Minibinder substitutions against an ArsR-type helix-turn-helix protein

Target, a bacterial HTH arsR-type domain-containing protein: MRDSGSVRVEDLAELSEAECEMLEECKALANRTRLQILHWLKEPHANFAELEQDSAELGVCVGLIQRRAGTSASTISAHLAVLQRAGFLIATRRGQWTYYRRDEARIRHFTDRLHRVL

Starting binder, 64 residues: DYSRRFYYYLYRLFRYLIRNPDTSRRFLRALADIARDAVEEEGDEDAEYYYRIARDALAARLAA

Here is the predicted structure of the unmutated complex.
Amino acid sequence: MRDSGSVRVEDLAELSEAECEMLEECKALANRTRLQILHWLKEPHANFAELEQDSAELGVCVGLIQRRAGTSASTISAHLAVLQRAGFLIATRRGQWTYYRRDEARIRHFTDRLHRVL
Amino acid sequence: DYSRRFYYYLYRLFRYLIRNPDTSRRFLRALADIARDAVEEEGDEDAEYYYRIARDALAARLAA
């Protein structure tokens, strides 16, 4: 990627789409609580005691995630937004409730890329 | 220990990107911000350890 006479341009250049995607993914995973949320959502029935059966296919509602994490609603909502922005979670709104589940294809895509580099 | 393995892989990815001469300075600065924020945030000892090392390496690379 060395571009002779373009050192200043590299400092000012916009990030590529791939670089932006990787930065969002790294940012989303660089937090213990967000990693715990991803882990809990891998087995929702095992990790959330009062998971509603009629909405379980949509995922876990924000209230249950908040109670499991033991932090404020605004903190959990911010974490979920970061994970969703990175593509790791799918949000589904039904009525006044928002449900989150893992996007397993996107998570696998990221881990496959990580495995090939490392 | 699920979290520990992820932190280790993230550390290896950061180190690879830091050592790659084609990685832009803007991208490296963004990685440094991510590492700094991870260190300042409450987390377990393993996360803090790996991100502190990454932060210091990124700072050294950007200073050169």
């Amino acid at each position: 990627m060395r571009d002779s006479g373009s050192v200043r341009v590299e400092d000012l250049a916009e990030l590529s789409e791939a670089e932006c995607e990787m930065l969002e993914e790294c940012k989303a995973l660089a937090n213990r609580t967000r990693l715990q949320i991803l882990h809990w959502l891998k087995e929702p029935h095992a990790n959330f005691a009062e998971l509603e059966q009629d909405s379980a296919e949509l995922g876990v509602c924000v209230g249950l995630i908040q109670r499991r994490a033991g932090t404020s609603a605004s903190t959990i909502s911010a974490h979920l937004a970061v994970l969703q922005r990175a593509g790791f979670l799918i949000a589904t709104r039904r009525g006044q409730w928002t449900y989150y589940r893992r996007d397993e294809a996107r998570i696998r895509h990221f881990t496959d890329r990580l495995h090939r580099v490392l | 220990d699920y979290s520990r393995r992820f932190y280790y892989y993230l550390y290896r990815l950061f180190r690879y990107l830091i050592r790659n001469p084609d990685t832009s300075r803007r991208f490296l600065r963004a990685l440094a911000d991510i590492a700094r924020d991870a260190v300042e945030e409450e987390g377990d000892e393993d996360a803090e350890y790996y991100y502190r090392i990454a932060r210091d390496a990124l700072a050294a690379r950007l200073a050169a």

The site is a largely hydrophobic surface that includes target Leu15, Met22, Leu23, Cys26, Leu29, Leu35 and the C-terminal Leu114, Val117 and Leu118, with Arg32 supplying a positive charge. The binder covers it mainly with its first two helices. All structures and effects here are computed, and none has experimental confirmation. Each candidate is compared with the parent sequence, meaning the best design so far.

The first candidate combines p.Leu13Met and p.Asp22Ile. Binder Leu13 rests on target Met22 and Leu114, while loop residue Asp22 has no stable contact. The variant is predicted to bind about as well, so the parent stays. Met13 reaches target Cys26, Leu29, Phe110 and Leu114, but the pose shifts and binder Tyr7 and Tyr9 lose packing, possibly cancelling any gain.

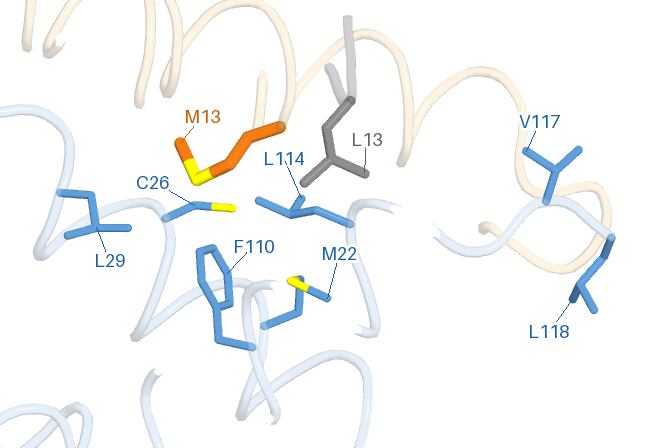
p.Leu13Met near target Cys26, Leu29, Phe110 and Leu114, with the old side chain gray, the new one orange and target residues blue. Dashes in these pictures mark polar contacts in a single prediction; the text counts only contacts that most of the models share.

In helix 2, p.Arg26Ala and p.Ala30Gly replace residues lying against target Leu15 and Leu23, respectively. The change helps predicted binding, and this becomes the parent sequence. Ala26 meets target Asp11, Glu14 and Leu15, Gly30 only grazes Leu23, and binder Arg29 gains a salt bridge to target Asp11. Smaller side chains may let the helix settle closer, though neither substitution is tested alone.

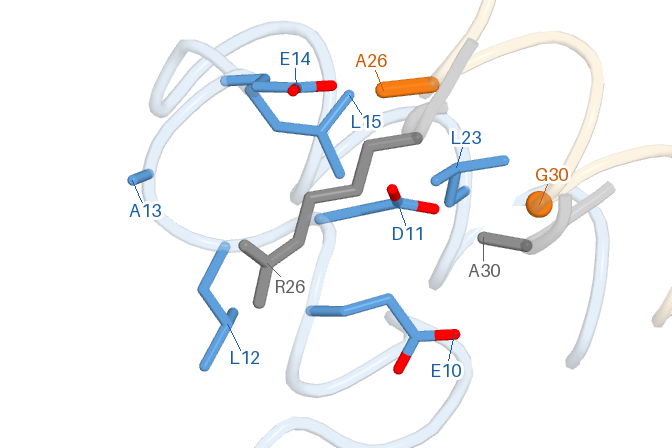
p.Arg26Ala and p.Ala30Gly beside target Asp11, Glu14, Leu15 and Leu23.

Next come p.Arg12Tyr and p.Glu42Val. Binder Arg12 hydrogen-bonds to the backbone of target Leu118, and Glu42, in a loop, brushes target Arg32. Modelled binding resembles that of the parent, which is retained. Tyr12 lies against Leu118 without the hydrogen bond and Val42 meets target Ala30, perhaps an even trade of polar for nonpolar contact.

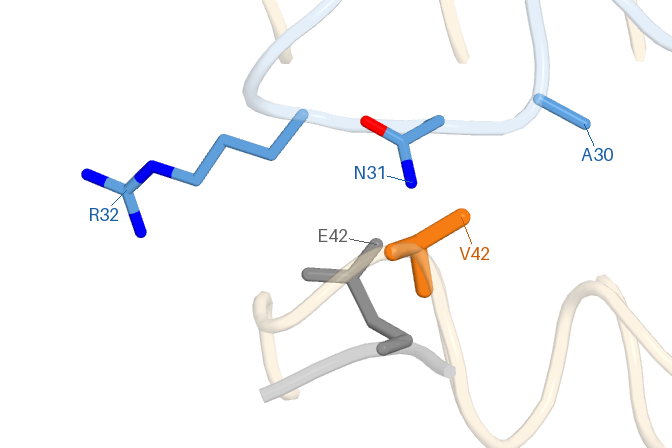
p.Glu42Val near target Ala30, Asn31 and Arg32.

The substitution p.Leu17Tyr alters a helix 1 residue with no lasting target contact. Set against the parent, the variant has superior predicted binding and is carried forward. Tyr17 only skims target Met22, but binder Leu10 gains contact with target Cys26, and Leu13 with target Val117. The benefit may therefore come indirectly, from how helix 1 sits.

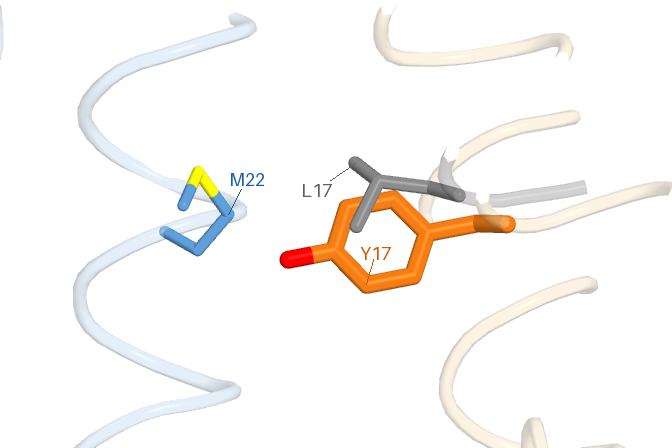
p.Leu17Tyr beside target Met22.

At the start of helix 1 are p.Tyr2Trp and p.Ser3Pro. Binder Tyr2 touches target Leu35 and His39 and hydrogen-bonds to the Leu35 backbone, while Ser3 grazes target Arg32 and Leu35. This candidate is expected to bind just like the parent and is set aside. Trp2 adds target Gln36 but lacks the hydrogen bond, and Pro3 makes no stable contact, suggesting a tolerant edge of the interface.

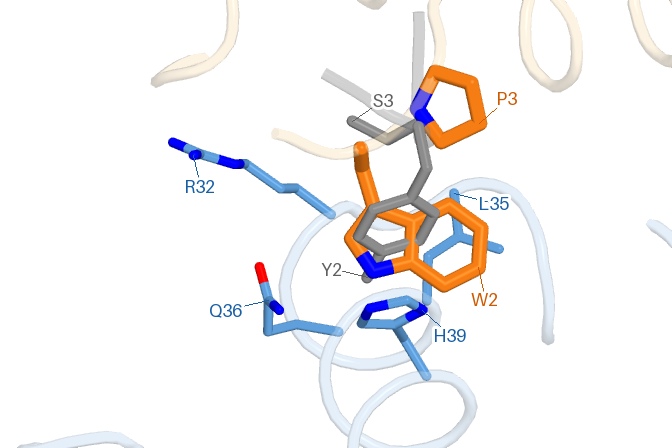
p.Tyr2Trp and p.Ser3Pro near target Arg32, Leu35, Gln36 and His39.

With p.Phe14Leu, the affected residue is a helix 1 aromatic that sits on target Cys26. Here the substitution lowers predicted binding and is dropped. Leu14 has no persistent target contact, probably because it lacks the reach and flat face with which a ring covers the cysteine sulfur.

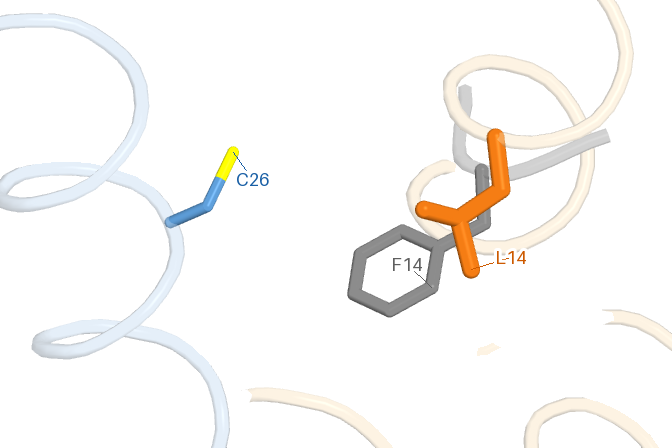
p.Phe14Leu opposite target Cys26.

Also in helix 1, p.Tyr9Glu replaces a ring resting on target Leu118. The variant binds about as well in the model, and the parent stands. Glu9 hardly reaches Leu118, so the ring's packing there seems to contribute little.

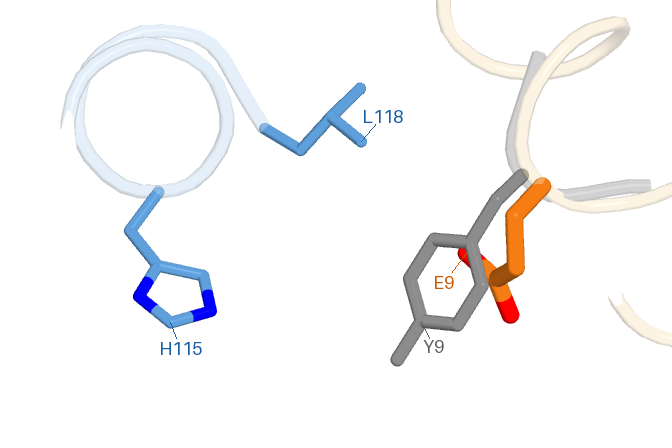
p.Tyr9Glu near target His115 and Leu118.

Another candidate pairs p.Phe6His with p.Phe27Tyr. Binder Phe6 contacts target Leu29 and Leu35, and Phe27, in helix 2, spans target Leu15, Glu19, Met22 and Leu23. The change is neutral for predicted binding and is not kept. His6 holds the same leucines and Tyr27 loses only Met22, so these more polar rings appear to fill much the same space.

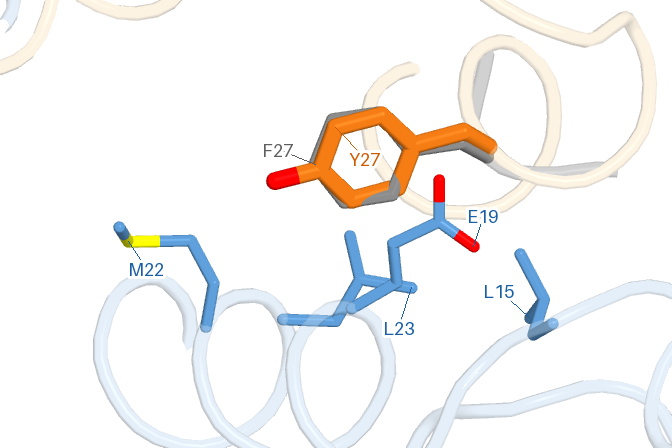
p.Phe27Tyr among target Leu15, Glu19, Met22 and Leu23.

On its own, p.Tyr2Trp again replaces the tyrosine at target Leu35 and His39. Computed binding matches that of the parent, which stays. Trp2 once more exchanges the backbone hydrogen bond for contact with target Gln36. Binder Asp1 and Ser3 gain polar contacts with target Arg32, to no evident net benefit.

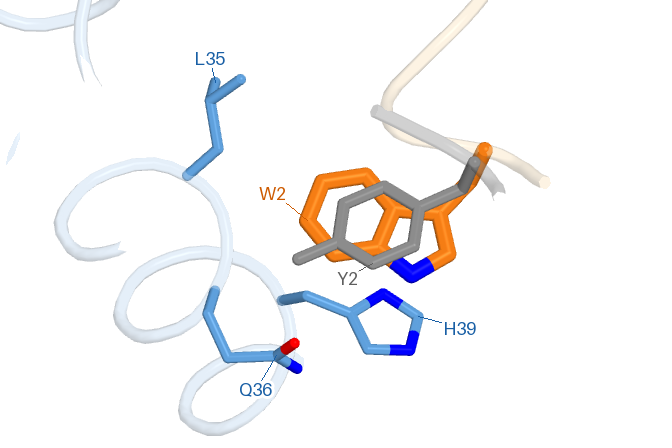
p.Tyr2Trp beside target Leu35, Gln36 and His39.

In the loop after helix 2, p.Glu41Asp and p.Asp44Glu change the lengths of acidic side chains. Binder Glu41 hydrogen-bonds to target Asn31, and Asp44 forms a salt bridge with target Arg32. Predicted binding is indistinguishable from the parent's, so neither is adopted. Asp41 barely reaches Asn31 and Glu44 has no stable contact. These polar links may be worth little because water competes for them.

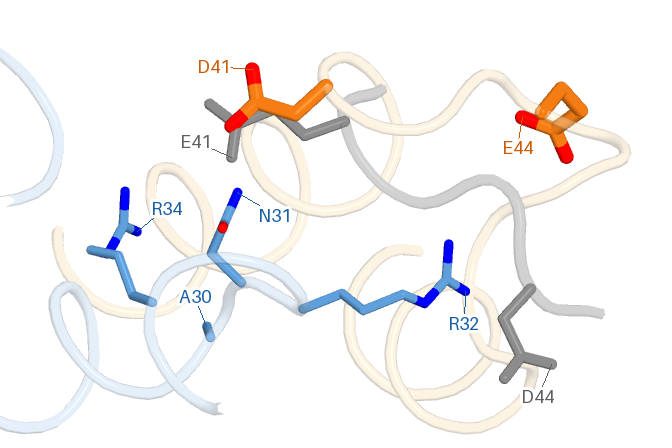
p.Glu41Asp and p.Asp44Glu near target Asn31 and Arg32.

The pair p.Arg29Lys and p.Asp33Asn alters charged residues in helix 2. Binder Arg29 forms salt bridges with target Asp11 and Glu14 but lies near the like-charged Arg8, which pairs with binder Asp33. The candidate is expected to bind as tightly as the parent and does not replace it. Lys29 just touches Asp11, and Asn33 hydrogen-bonds to the backbone of target Ser6. Lost attraction may be balanced by reduced repulsion.

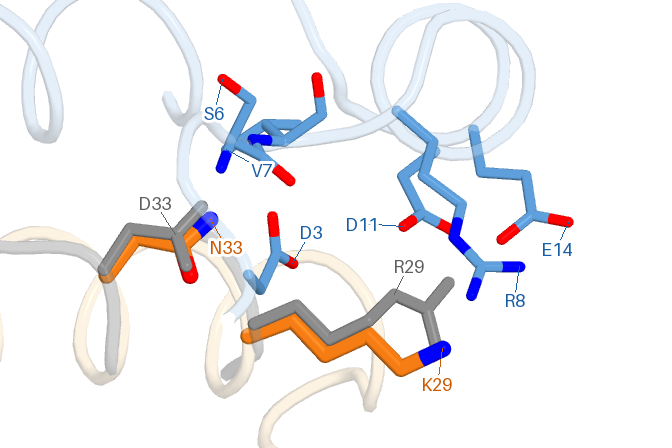
p.Arg29Lys and p.Asp33Asn near target Ser6, Arg8, Asp11 and Glu14.

Back in helix 1, p.Arg12Ile accompanies p.Phe14Leu. Binder Arg12 packs against target Leu118 and bonds to its backbone, and Phe14 covers target Cys26. Together the substitutions sharply lower predicted binding and are discarded. Ile12 keeps the packing but cannot form that hydrogen bond, and Leu14 again loses Cys26. The drop exceeds that for p.Phe14Leu alone, suggesting that isoleucine at position 12 adds a cost in this setting.

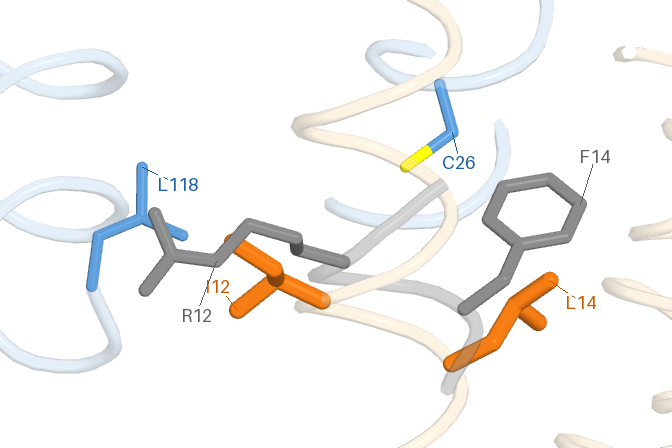
p.Arg12Ile and p.Phe14Leu with target Leu118 and Cys26.

The next candidate carries p.Leu31Val and p.Asp44Ile. Binder Leu31, in helix 2, rests on target Leu23, and Asp44 pairs with target Arg32. The variant is predicted to bind far worse, and the parent remains. Both new side chains only graze those partners. Binder Ile34 also loses target Leu23, Tyr51 loses target Ala30, and Arg12 loses its hydrogen bond. Since the Asp44 salt bridge was lost earlier without penalty, weaker packing on Leu23 or a poorly placed Ile44 is the likelier cause.

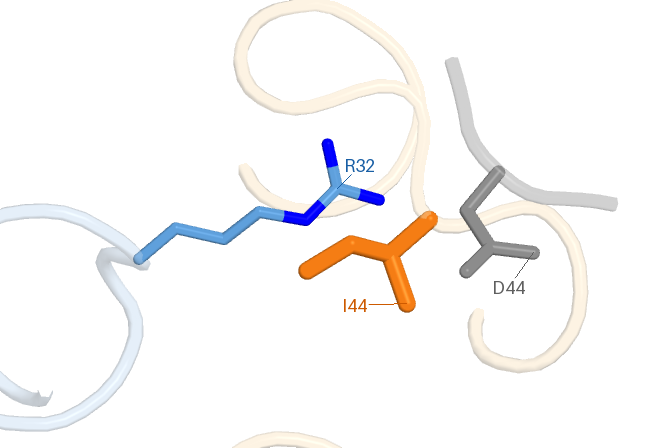
p.Asp44Ile near target Arg32, with the old binder laid onto the new pose.

The substitutions p.Ile34Val and p.Glu42Val affect helix 2 and the following loop. Binder Ile34 touches target Leu23, Cys26 and Lys27, while Glu42 contacts target Arg32 and hydrogen-bonds to its backbone. The change is neutral for modelled binding and is not retained. Val34 gives up only Leu23, perhaps affordable while binder Leu31 remains. Val42 meets target Ala30 and bonds to Arg32 through its own backbone.

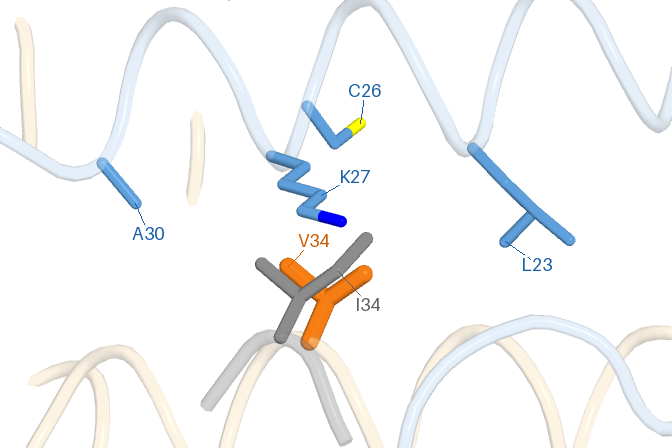
p.Ile34Val beside target Leu23, Cys26 and Lys27.

Another combination is p.Phe6Met with p.Arg55Leu. Binder Phe6 lies on target Leu29 and Leu35, and Arg55, in helix 3, makes no stable target contact. Predicted binding surpasses that of the parent, and both substitutions are carried forward. Met6 keeps the same leucines and Leu55 stays off the target, while binder Ser3, Tyr7 and Asp33 gain packing and Tyr2 and Leu10 lose some. Flexible methionine may fit better, or leucine may stabilize helix 3; the contacts do not settle it.

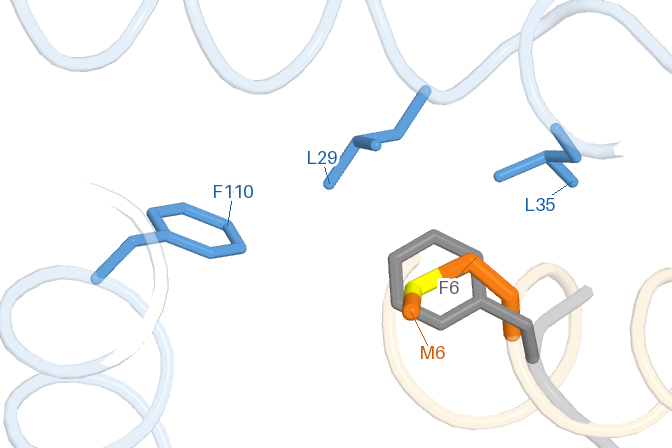
p.Phe6Met near target Leu29, Leu35 and Phe110.

With p.Tyr9Phe and p.Arg12Tyr, both positions face target Leu118, which binder Tyr9 now only brushes and Arg12 packs against and hydrogen-bonds to. Compared with the new parent, predicted binding is inferior, and the pair is dropped. Both rings scarcely touch Leu118, and binder Asp33 loses contacts with target Ser6 and Val7. Tyr12 was tolerated earlier when it packed against Leu118, so losing both packing and hydrogen bond may be what matters.

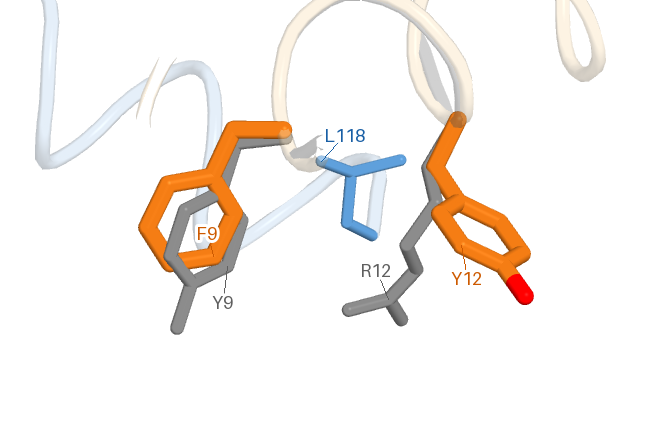
p.Tyr9Phe and p.Arg12Tyr beside target Leu118.

In helix 1, p.Ser3Pro is paired with p.Tyr7Phe. Binder Ser3 touches target Arg32, and Tyr7 rests on target Ala30 and Leu35 while hydrogen-bonding to the Arg32 backbone. The candidate is expected to bind much like the parent, which stays. Pro3 adds Leu35, and Phe7 spreads over Ala30, Asn31, Arg32 and Leu35, possibly making up for the missing hydroxyl.

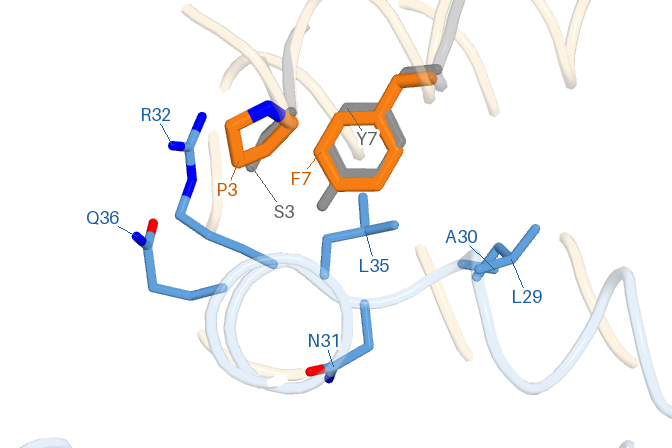
p.Ser3Pro and p.Tyr7Phe near target Ala30, Asn31, Arg32 and Leu35.

The best design overall carries p.Phe6Met, p.Leu17Tyr, p.Arg26Ala, p.Ala30Gly and p.Arg55Leu. It is predicted to bind far better than the starting binder, with a confidently modelled interface.

Final binder: DYSRRMYYYLYRLFRYYIRNPDTSRAFLRGLADIARDAVEEEGDEDAEYYYRIALDALAARLAA

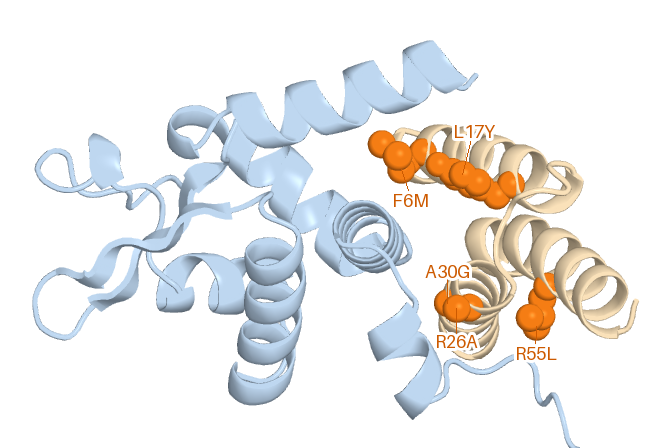
The final complex, with the target pale blue, the binder pale orange and side chains that differ from the start as orange spheres.

For this target, the predictions favor broad hydrophobic coverage. Binder Met6, Tyr7 and Leu10 cover target Leu29, Ala30 and Leu35, while Leu13 and Tyr16 meet the target's C-terminal helix. Phe14 supplies a ring for target Cys26, and Phe27, Leu31 and Ile34 surround target Leu23. Tyrosine is favored at binder position 17, as are small residues at 26 and 30 together, and Met6 together with Leu55. Arginine is the safest choice at 12, where it bonds to the target Leu118 backbone.

Polar contacts with the target's N-terminal region and Arg32 appear more adaptable, and binder position 2 accepts tryptophan and position 9 glutamate. The predictions argue against leucine at 14, especially with isoleucine at 12, against Phe9 with Tyr12, and strongly against Val31 with Ile44.